# Side-chain changes in a minibinder against a DUF192 protein

A loop tryptophan offers its broad aromatic ring at the binding site of this target, a DUF192 domain-containing protein from Acidobacteriota. A 71-residue minibinder meets the site mainly through its third and fourth helices. All structures here are modeled, so every effect on binding is a prediction rather than a measurement.

Target sequence: MTPLLLSLLLAATGTPDGGTVVAKGKAFLAEVASNPREQARGLMFRDRLAPDRCMIFIYPEDGYHSIWMKNCRISLDVVWITADGTVVETADNVPPCSPMKGDDCPSYGGTVPARHFVEFPAGTLKRLGLKKGDRIGWNLRLADGTAVEGGAKVPAEGAKARPAKKRTRK

Starting binder: DKYLAILEKLLRETKSEKNKEILREIIRKYKEASPEKRALAANAIRNLGRGSEKGVPPTEISLRMFLELLN

This is the structural model for those sequences.
Amino acid sequence: MTPLLLSLLLAATGTPDGGTVVAKGKAFLAEVASNPREQARGLMFRDRLAPDRCMIFIYPEDGYHSIWMKNCRISLDVVWITADGTVVETADNVPPCSPMKGDDCPSYGGTVPARHFVEFPAGTLKRLGLKKGDRIGWNLRLADGTAVEGGAKVPAEGAKARPAKKRTRK
Amino acid sequence: DKYLAILEKLLRETKSEKNKEILREIIRKYKEASPEKRALAANAIRNLGRGSEKGVPPTEISLRMFLELLN
């Protein structure tokens, strides 16, 4: 019983690919969408996104990244950023879309070129005063083990490494 | 199919022979894709088309990433 409960707790708190996004001095535990399938699914079918969580969508080049709310069940705040982390577009309180709308679900944003974008829980932009011109930072590990950092500097503080190995911190 | 129409328009407008070849493969795979896979691809197709309408045609990188989605 105990091992099963521990496994459930670890699974609920695990971040096998992800890292940290920092905006306005606030750190978010990030899920990463860095391949086409992850990017297409995004946060579809999620029933919640915790206030300190986000998803960052990483691309190798600039593009028009409108977001389509088909199959999205929760409201989101979104920022689009340059390669260096400057916010160039925002969408505040993007509503979920009924599954009965199918392809008629609306799209939002992606009206100017951006390298990446971040989906936050709704209300985050207002709570932080996060707006166009602000800088976002990130320190991520992709599913293939590749480390990615960028934008504004991300503080090194974070989760403790396992002490059983000589570690420098994560 | 409005998404197939976007892809076919991109093929007609693309000058790069390499990108035309990638687009032909995309169209073949899209036509044979499951409804689920077509649904996952729909927004990416809209974004490729929107970029082209704004004078930013798809790059080889963006087309290969899109093709990977259909695999």

Each variant is made from, and compared with, the baseline, meaning the best design so far.

## Methionine in place of Arg46

Binder Arg46, in helix 3, lies against target Trp68 and hydrogen-bonds to target Ser107. With methionine, predicted affinity is about the same. Met46 only grazes Ser107, but a new bond from binder Arg50 to the target's Gly109 backbone may compensate.

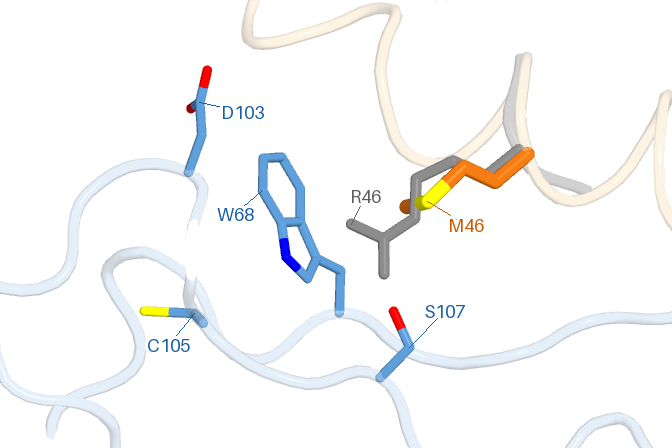
Methionine (orange) in place of Arg46 (gray), with target Trp68, Asp103, Cys105 and Ser107 (blue). Throughout, dashed lines are the polar contacts of just the one model drawn; some don't hold up in repeat predictions, and the text doesn't count them.

## Isoleucine in place of Arg50

One turn along, binder Arg50 hydrogen-bonds to target Ser66. The isoleucine variant roughly matches the baseline in silico. Ile50 finds no lasting partner and other contacts lapse, perhaps offset by a new salt bridge between binder Glu36 and target Arg41.

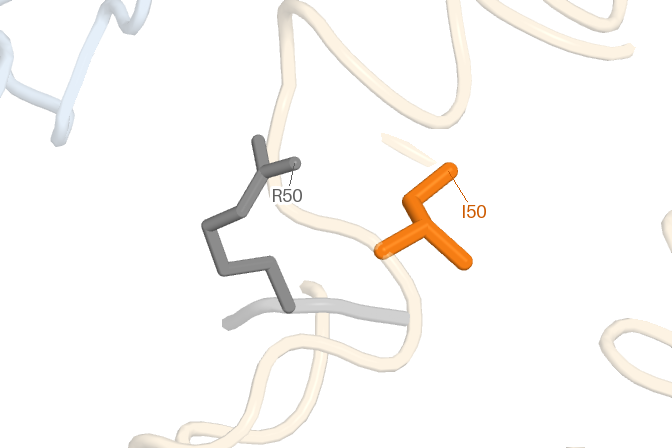
Isoleucine in place of Arg50, with the old binder overlaid on the new pose.

## Glutamine in place of Asn43

Binder Asn43, in helix 3, hydrogen-bonds to the target's Ser66 backbone and rests on its Trp68. Glutamine leaves predicted affinity essentially unchanged. The longer amide keeps both interactions, which probably explains the tolerance.

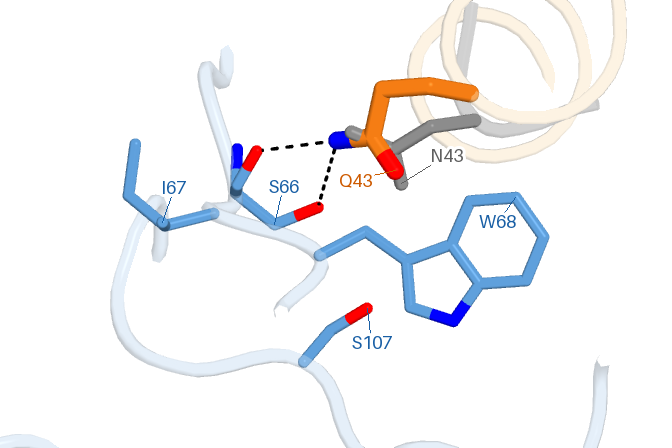
Glutamine in place of Asn43, with target Ser66, Ile67, Trp68 and Ser107.

## Valine in place of Arg46

Short, branched valine replaces the binder arginine that reaches target Trp68 and Ser107. Predicted binding holds steady. Val46 makes no stable target contact, suggesting that this baseline can spare the arginine.

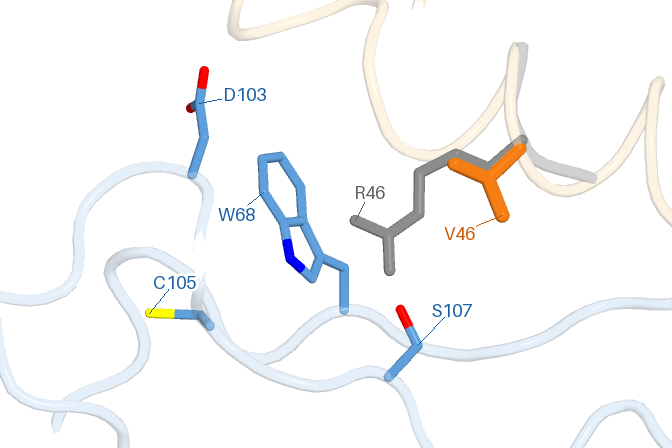
Valine in place of Arg46, with target Trp68, Asp103, Cys105 and Ser107.

## Aspartate in place of Leu40

Binder Leu40, in helix 3, sits against Ala40 in a target helix. The aspartate variant performs comparably in silico. Asp40 hardly reaches the alanine, so this nonpolar contact seems to contribute little.

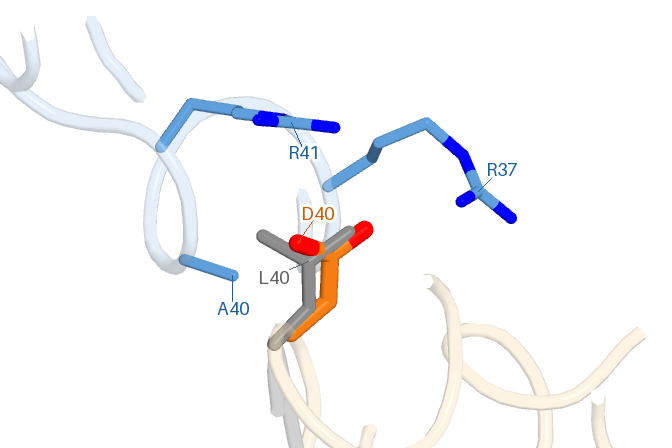
Aspartate in place of Leu40, with target Arg37, Ala40 and Arg41.

## Leucine in place of Asn47

Binder Asn47, in helix 3, touches target His65 and hydrogen-bonds to the backbone and side chain of target Ser66. Predicted affinity is similar with leucine. It lies against both residues, and this packing may make up for the lost bonds.

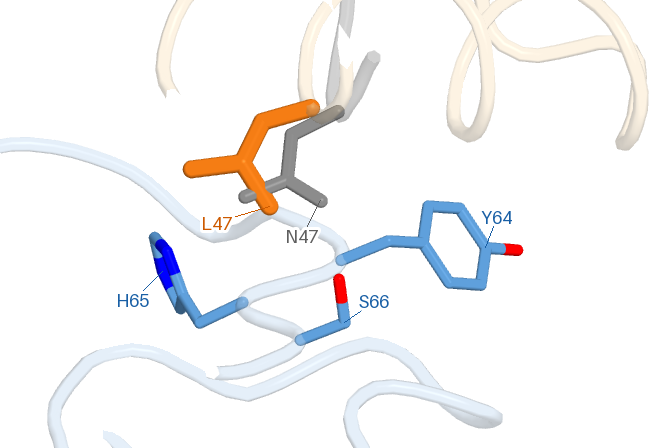
Leucine in place of Asn47, with target Tyr64, His65 and Ser66.

## Leucine in place of Tyr3

From helix 1, binder Tyr3 brushes target Trp68 and Asp103. The leucine variant is predicted to bind more tightly and becomes the baseline. Leu3 has no steady target contact, but binder Asn43 gains a hydrogen bond to target Ser107, so the benefit may be indirect.

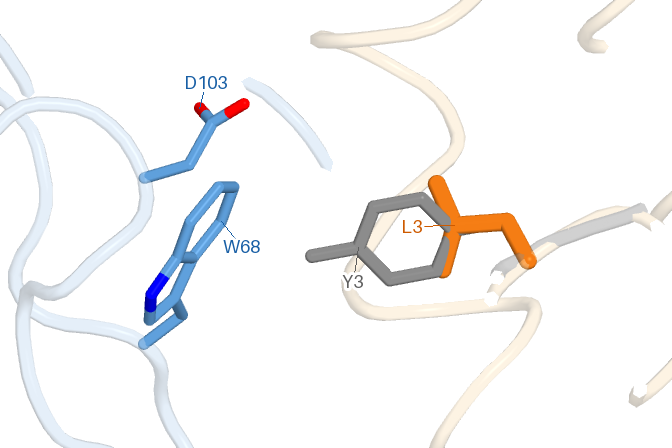
Leucine in place of Tyr3, with target Trp68 and Asp103.

## Glycine in place of Ile61

Binder Ile61, in helix 4, leans on target Glu61. With glycine, predicted affinity is far lower. The contact nearly vanishes, and glycine's flexibility may also loosen the helix.

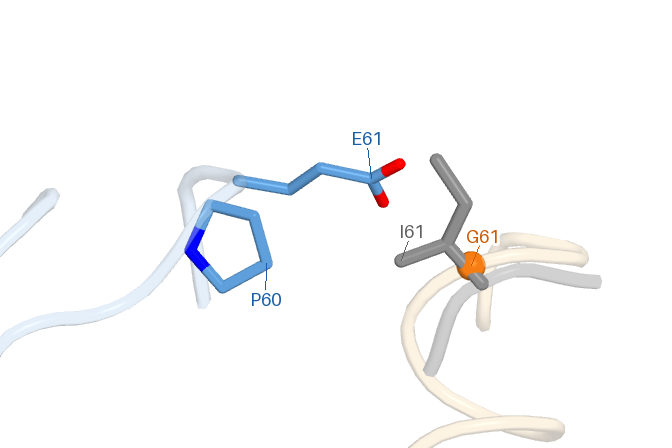
Glycine in place of Ile61, with target Pro60 and Glu61.

## Phenylalanine in place of Lys54

Binder Lys54, in helix 3, lies along target Tyr64. The phenylalanine variant underperforms in silico. Its ring still meets Tyr64, so the contacts do not explain the loss.

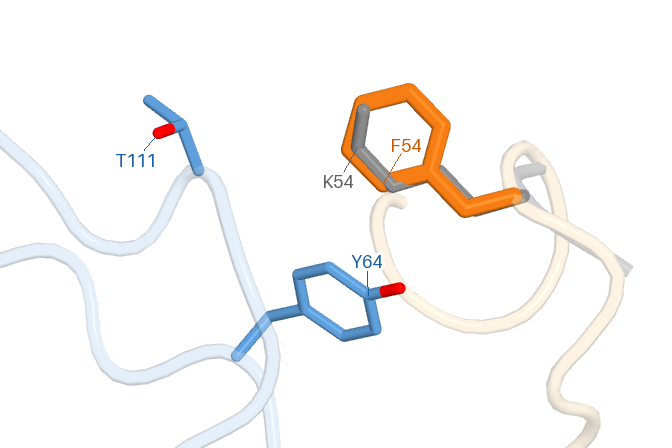
Phenylalanine in place of Lys54, with target Tyr64 and Thr111.

## Phenylalanine in place of Leu40

An aromatic ring replaces the binder leucine touching target Ala40. Predicted affinity scarcely moves. Phe40 reaches target Arg37 and Arg41 as well, but the broader contact apparently adds little.

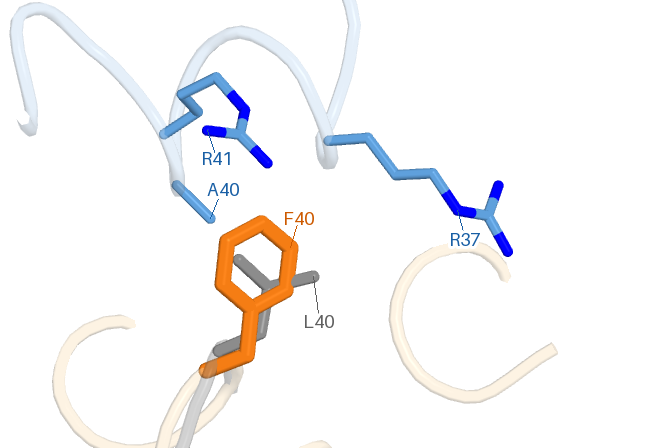
Phenylalanine in place of Leu40, with target Arg37, Ala40 and Arg41.

## Methionine in place of Arg46, alongside Leu3

In this baseline, binder Arg46 rests on target Trp68. The methionine variant is predicted to bind far more weakly. Met46 holds no lasting target contact. The same change is tolerated with binder Tyr3 present, so tyrosine and arginine may cover for each other near Trp68.

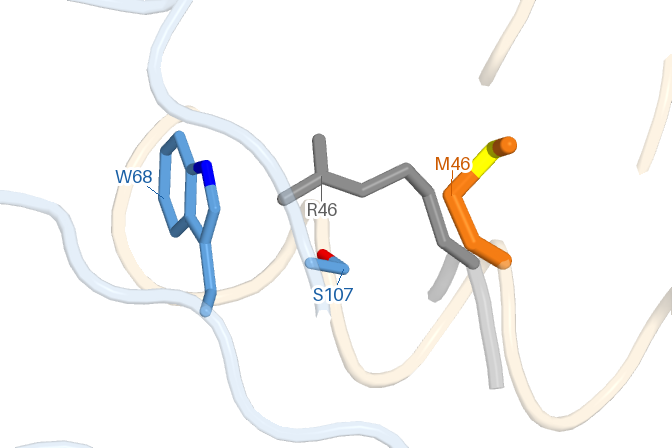
Methionine in place of Arg46, with target Trp68 and Ser107.

## Leucine in place of Glu68

Binder Glu68, in helix 4, contacts target Pro36. Leucine makes no appreciable difference in silico. It only skims the proline, and binder Asn43 and Asn47 lose hydrogen bonds to target Ser107 and Ser66, respectively, suggesting some slack in these interactions.

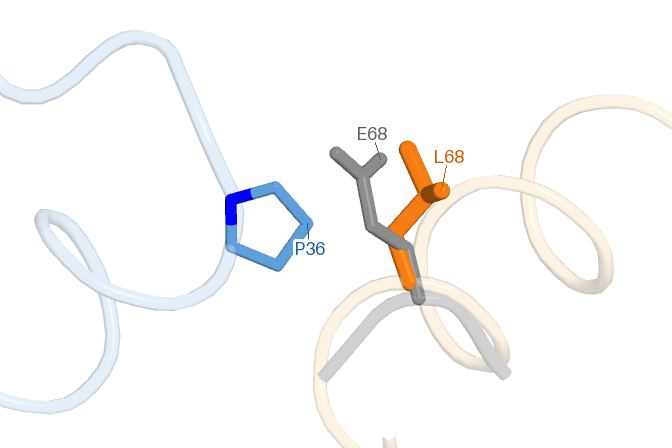
Leucine in place of Glu68, with target Pro36.

## Glutamate in place of Lys54

This change reverses the binder's charge beside target Tyr64. Predicted affinity stays about level. Glu54 keeps the contact; given the phenylalanine result, a flexible polar side chain may matter more than the sign of its charge.

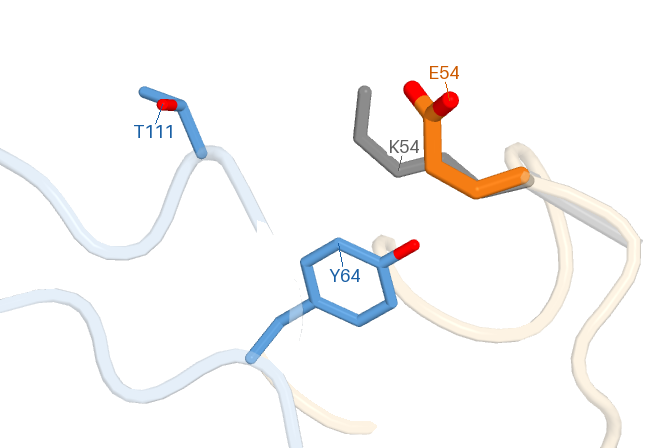
Glutamate in place of Lys54, with target Tyr64 and Thr111.

## Serine in place of Ala39

Binder Ala39, in helix 3, lightly touches target Trp68 and Lys70. Predicted affinity is higher with serine, which joins Leu3 in the baseline. The added hydroxyl hydrogen-bonds to target Lys70 and Asp103, probably helping by engaging both charged groups with little extra bulk.

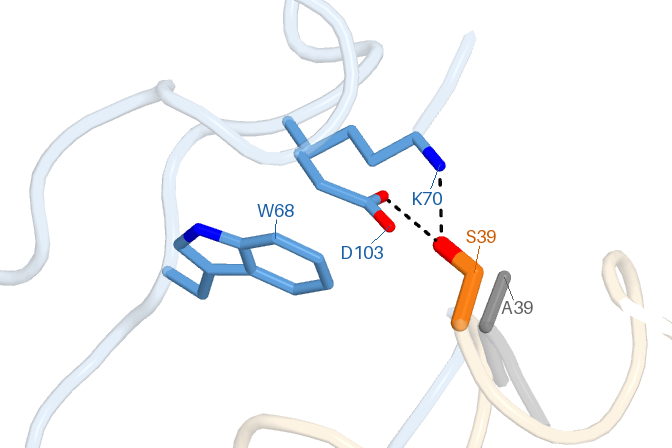
Serine in place of Ala39, with target Trp68, Lys70 and Asp103.

## Leucine in place of Arg46

Binder Arg46 now only grazes target Trp68 and Ser107. The leucine variant underperforms by a wide margin in silico. Leu46 has no steady target partner. Such faint lost contacts hardly explain the drop, though it fits a reliance on arginine once binder Tyr3 is gone.

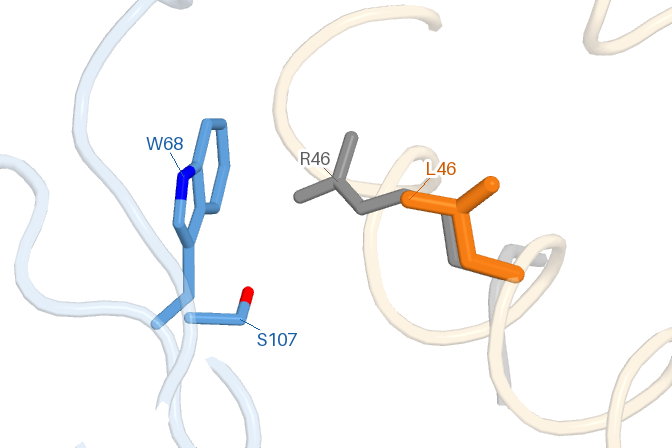
Leucine in place of Arg46, with target Trp68 and Ser107.

## Alanine in place of Phe66

Binder Phe66, in helix 4, makes no sustained contact with the target. The alanine variant outperforms the baseline in silico and is carried forward. Ala66 makes none either, but binder Met65 gains contact with target Tyr59, while binder Glu68 meets target Pro36 and forms a backbone hydrogen bond to target Arg37. Removing the ring may let the helix settle more snugly.

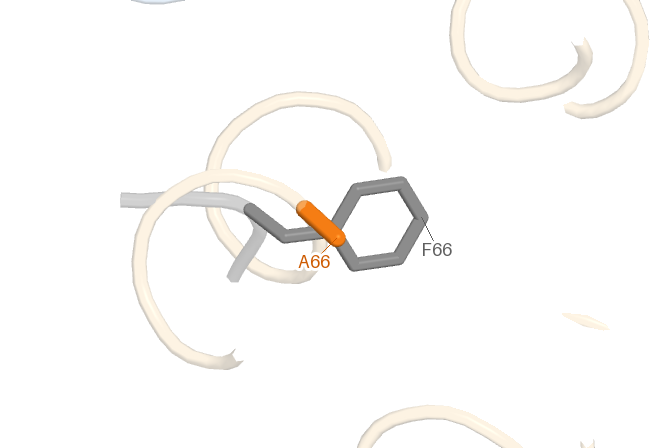
Alanine in place of Phe66, with no target residue near enough to show.

## Phenylalanine in place of Leu40, alongside Ser39 and Ala66

Binder Leu40 still rests on target Ala40. With phenylalanine, predicted binding is again much the same. The ring adds target Arg37 and Arg41 to its contacts, reinforcing the impression of a permissive position.

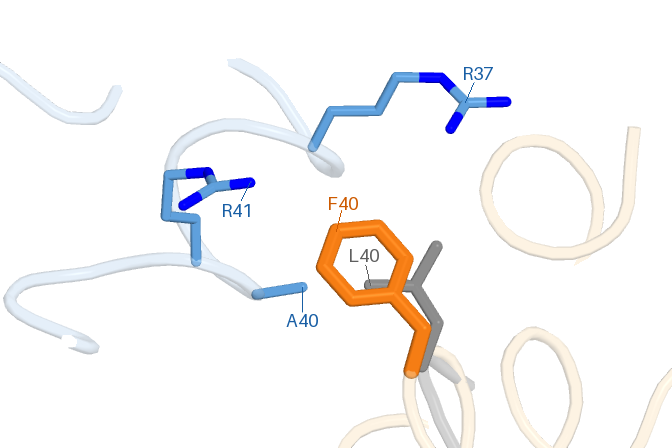
Phenylalanine in place of Leu40, with target Arg37, Ala40 and Arg41.

## Isoleucine in place of Arg50, alongside Leu3, Ser39 and Ala66

Binder Arg50 now lies against target Tyr64 and hydrogen-bonds to the target backbone at Gly109 and Gly110. Predicted affinity is much lower with isoleucine. Those contacts disappear and the pose shifts, breaking the bonds from binder Ser39 to target Asp103 and from binder Asn43 to the target's Ser66 backbone. Although replaceable in the starting design, the arginine appears to anchor this one.

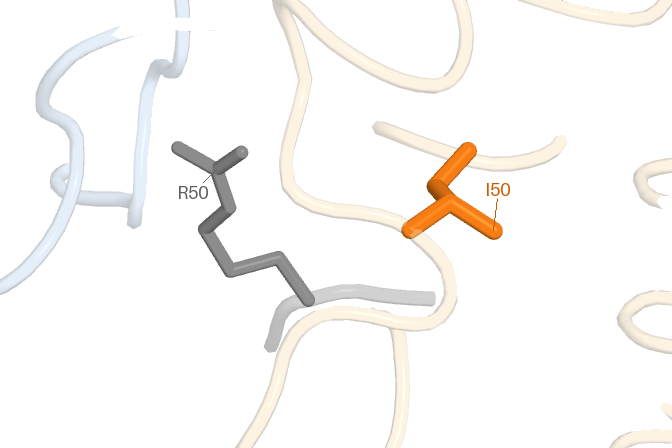
Isoleucine in place of Arg50, with the old binder overlaid on the new pose.

## Leu3, Ser39 and Ala66 together

The best design carries leucine in place of Tyr3, serine in place of Ala39 and alanine in place of Phe66. It is predicted to bind far more tightly than the start, with a confidently modeled interface.

Final binder: DKLLAILEKLLRETKSEKNKEILREIIRKYKEASPEKRSLAANAIRNLGRGSEKGVPPTEISLRMALELLN

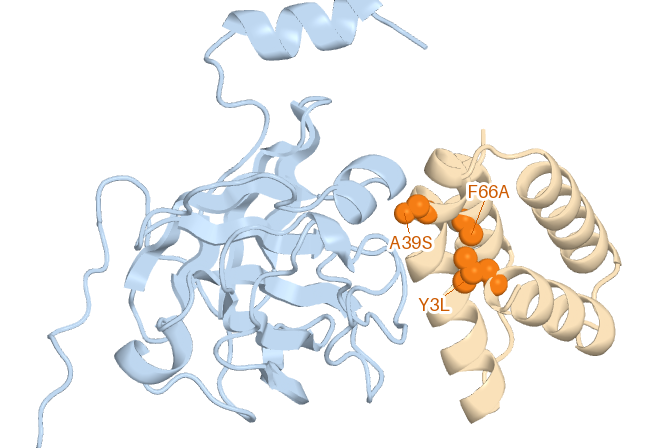
The final complex, with the target pale blue, the binder pale orange and the changed side chains as orange spheres.

## What the target wants

The predictions favor a binder whose helix 3 combines hydrogen bonding with packing against the target's aromatic loop residues. A small hydroxyl at binder position 39 suits target Lys70 and Asp103. Binder Ala42, an amide at 43 and arginine at 46 cover target Trp68, while binder Asn43 and Asn47 bond to target Ser66, though leucine also serves at 47 in the starting design. Arginine at binder position 50 reaches the target's glycine backbone, and lysine or glutamate at 54 suits target Tyr64.

On helix 4, the models favor keeping binder Ile61 against target Glu61, with a small residue at binder position 66. The binder's nonpolar Met65 and Leu69 meet target Pro36, though neither is varied. Binder positions 40 and 68 tolerate the changes tried, and leucine is preferred to tyrosine at 3.

The predictions argue against glycine at binder position 61, phenylalanine at 54, and nonpolar replacements for Arg46 or Arg50 in the later baselines. A side chain that is dispensable in one design can matter greatly after changes elsewhere.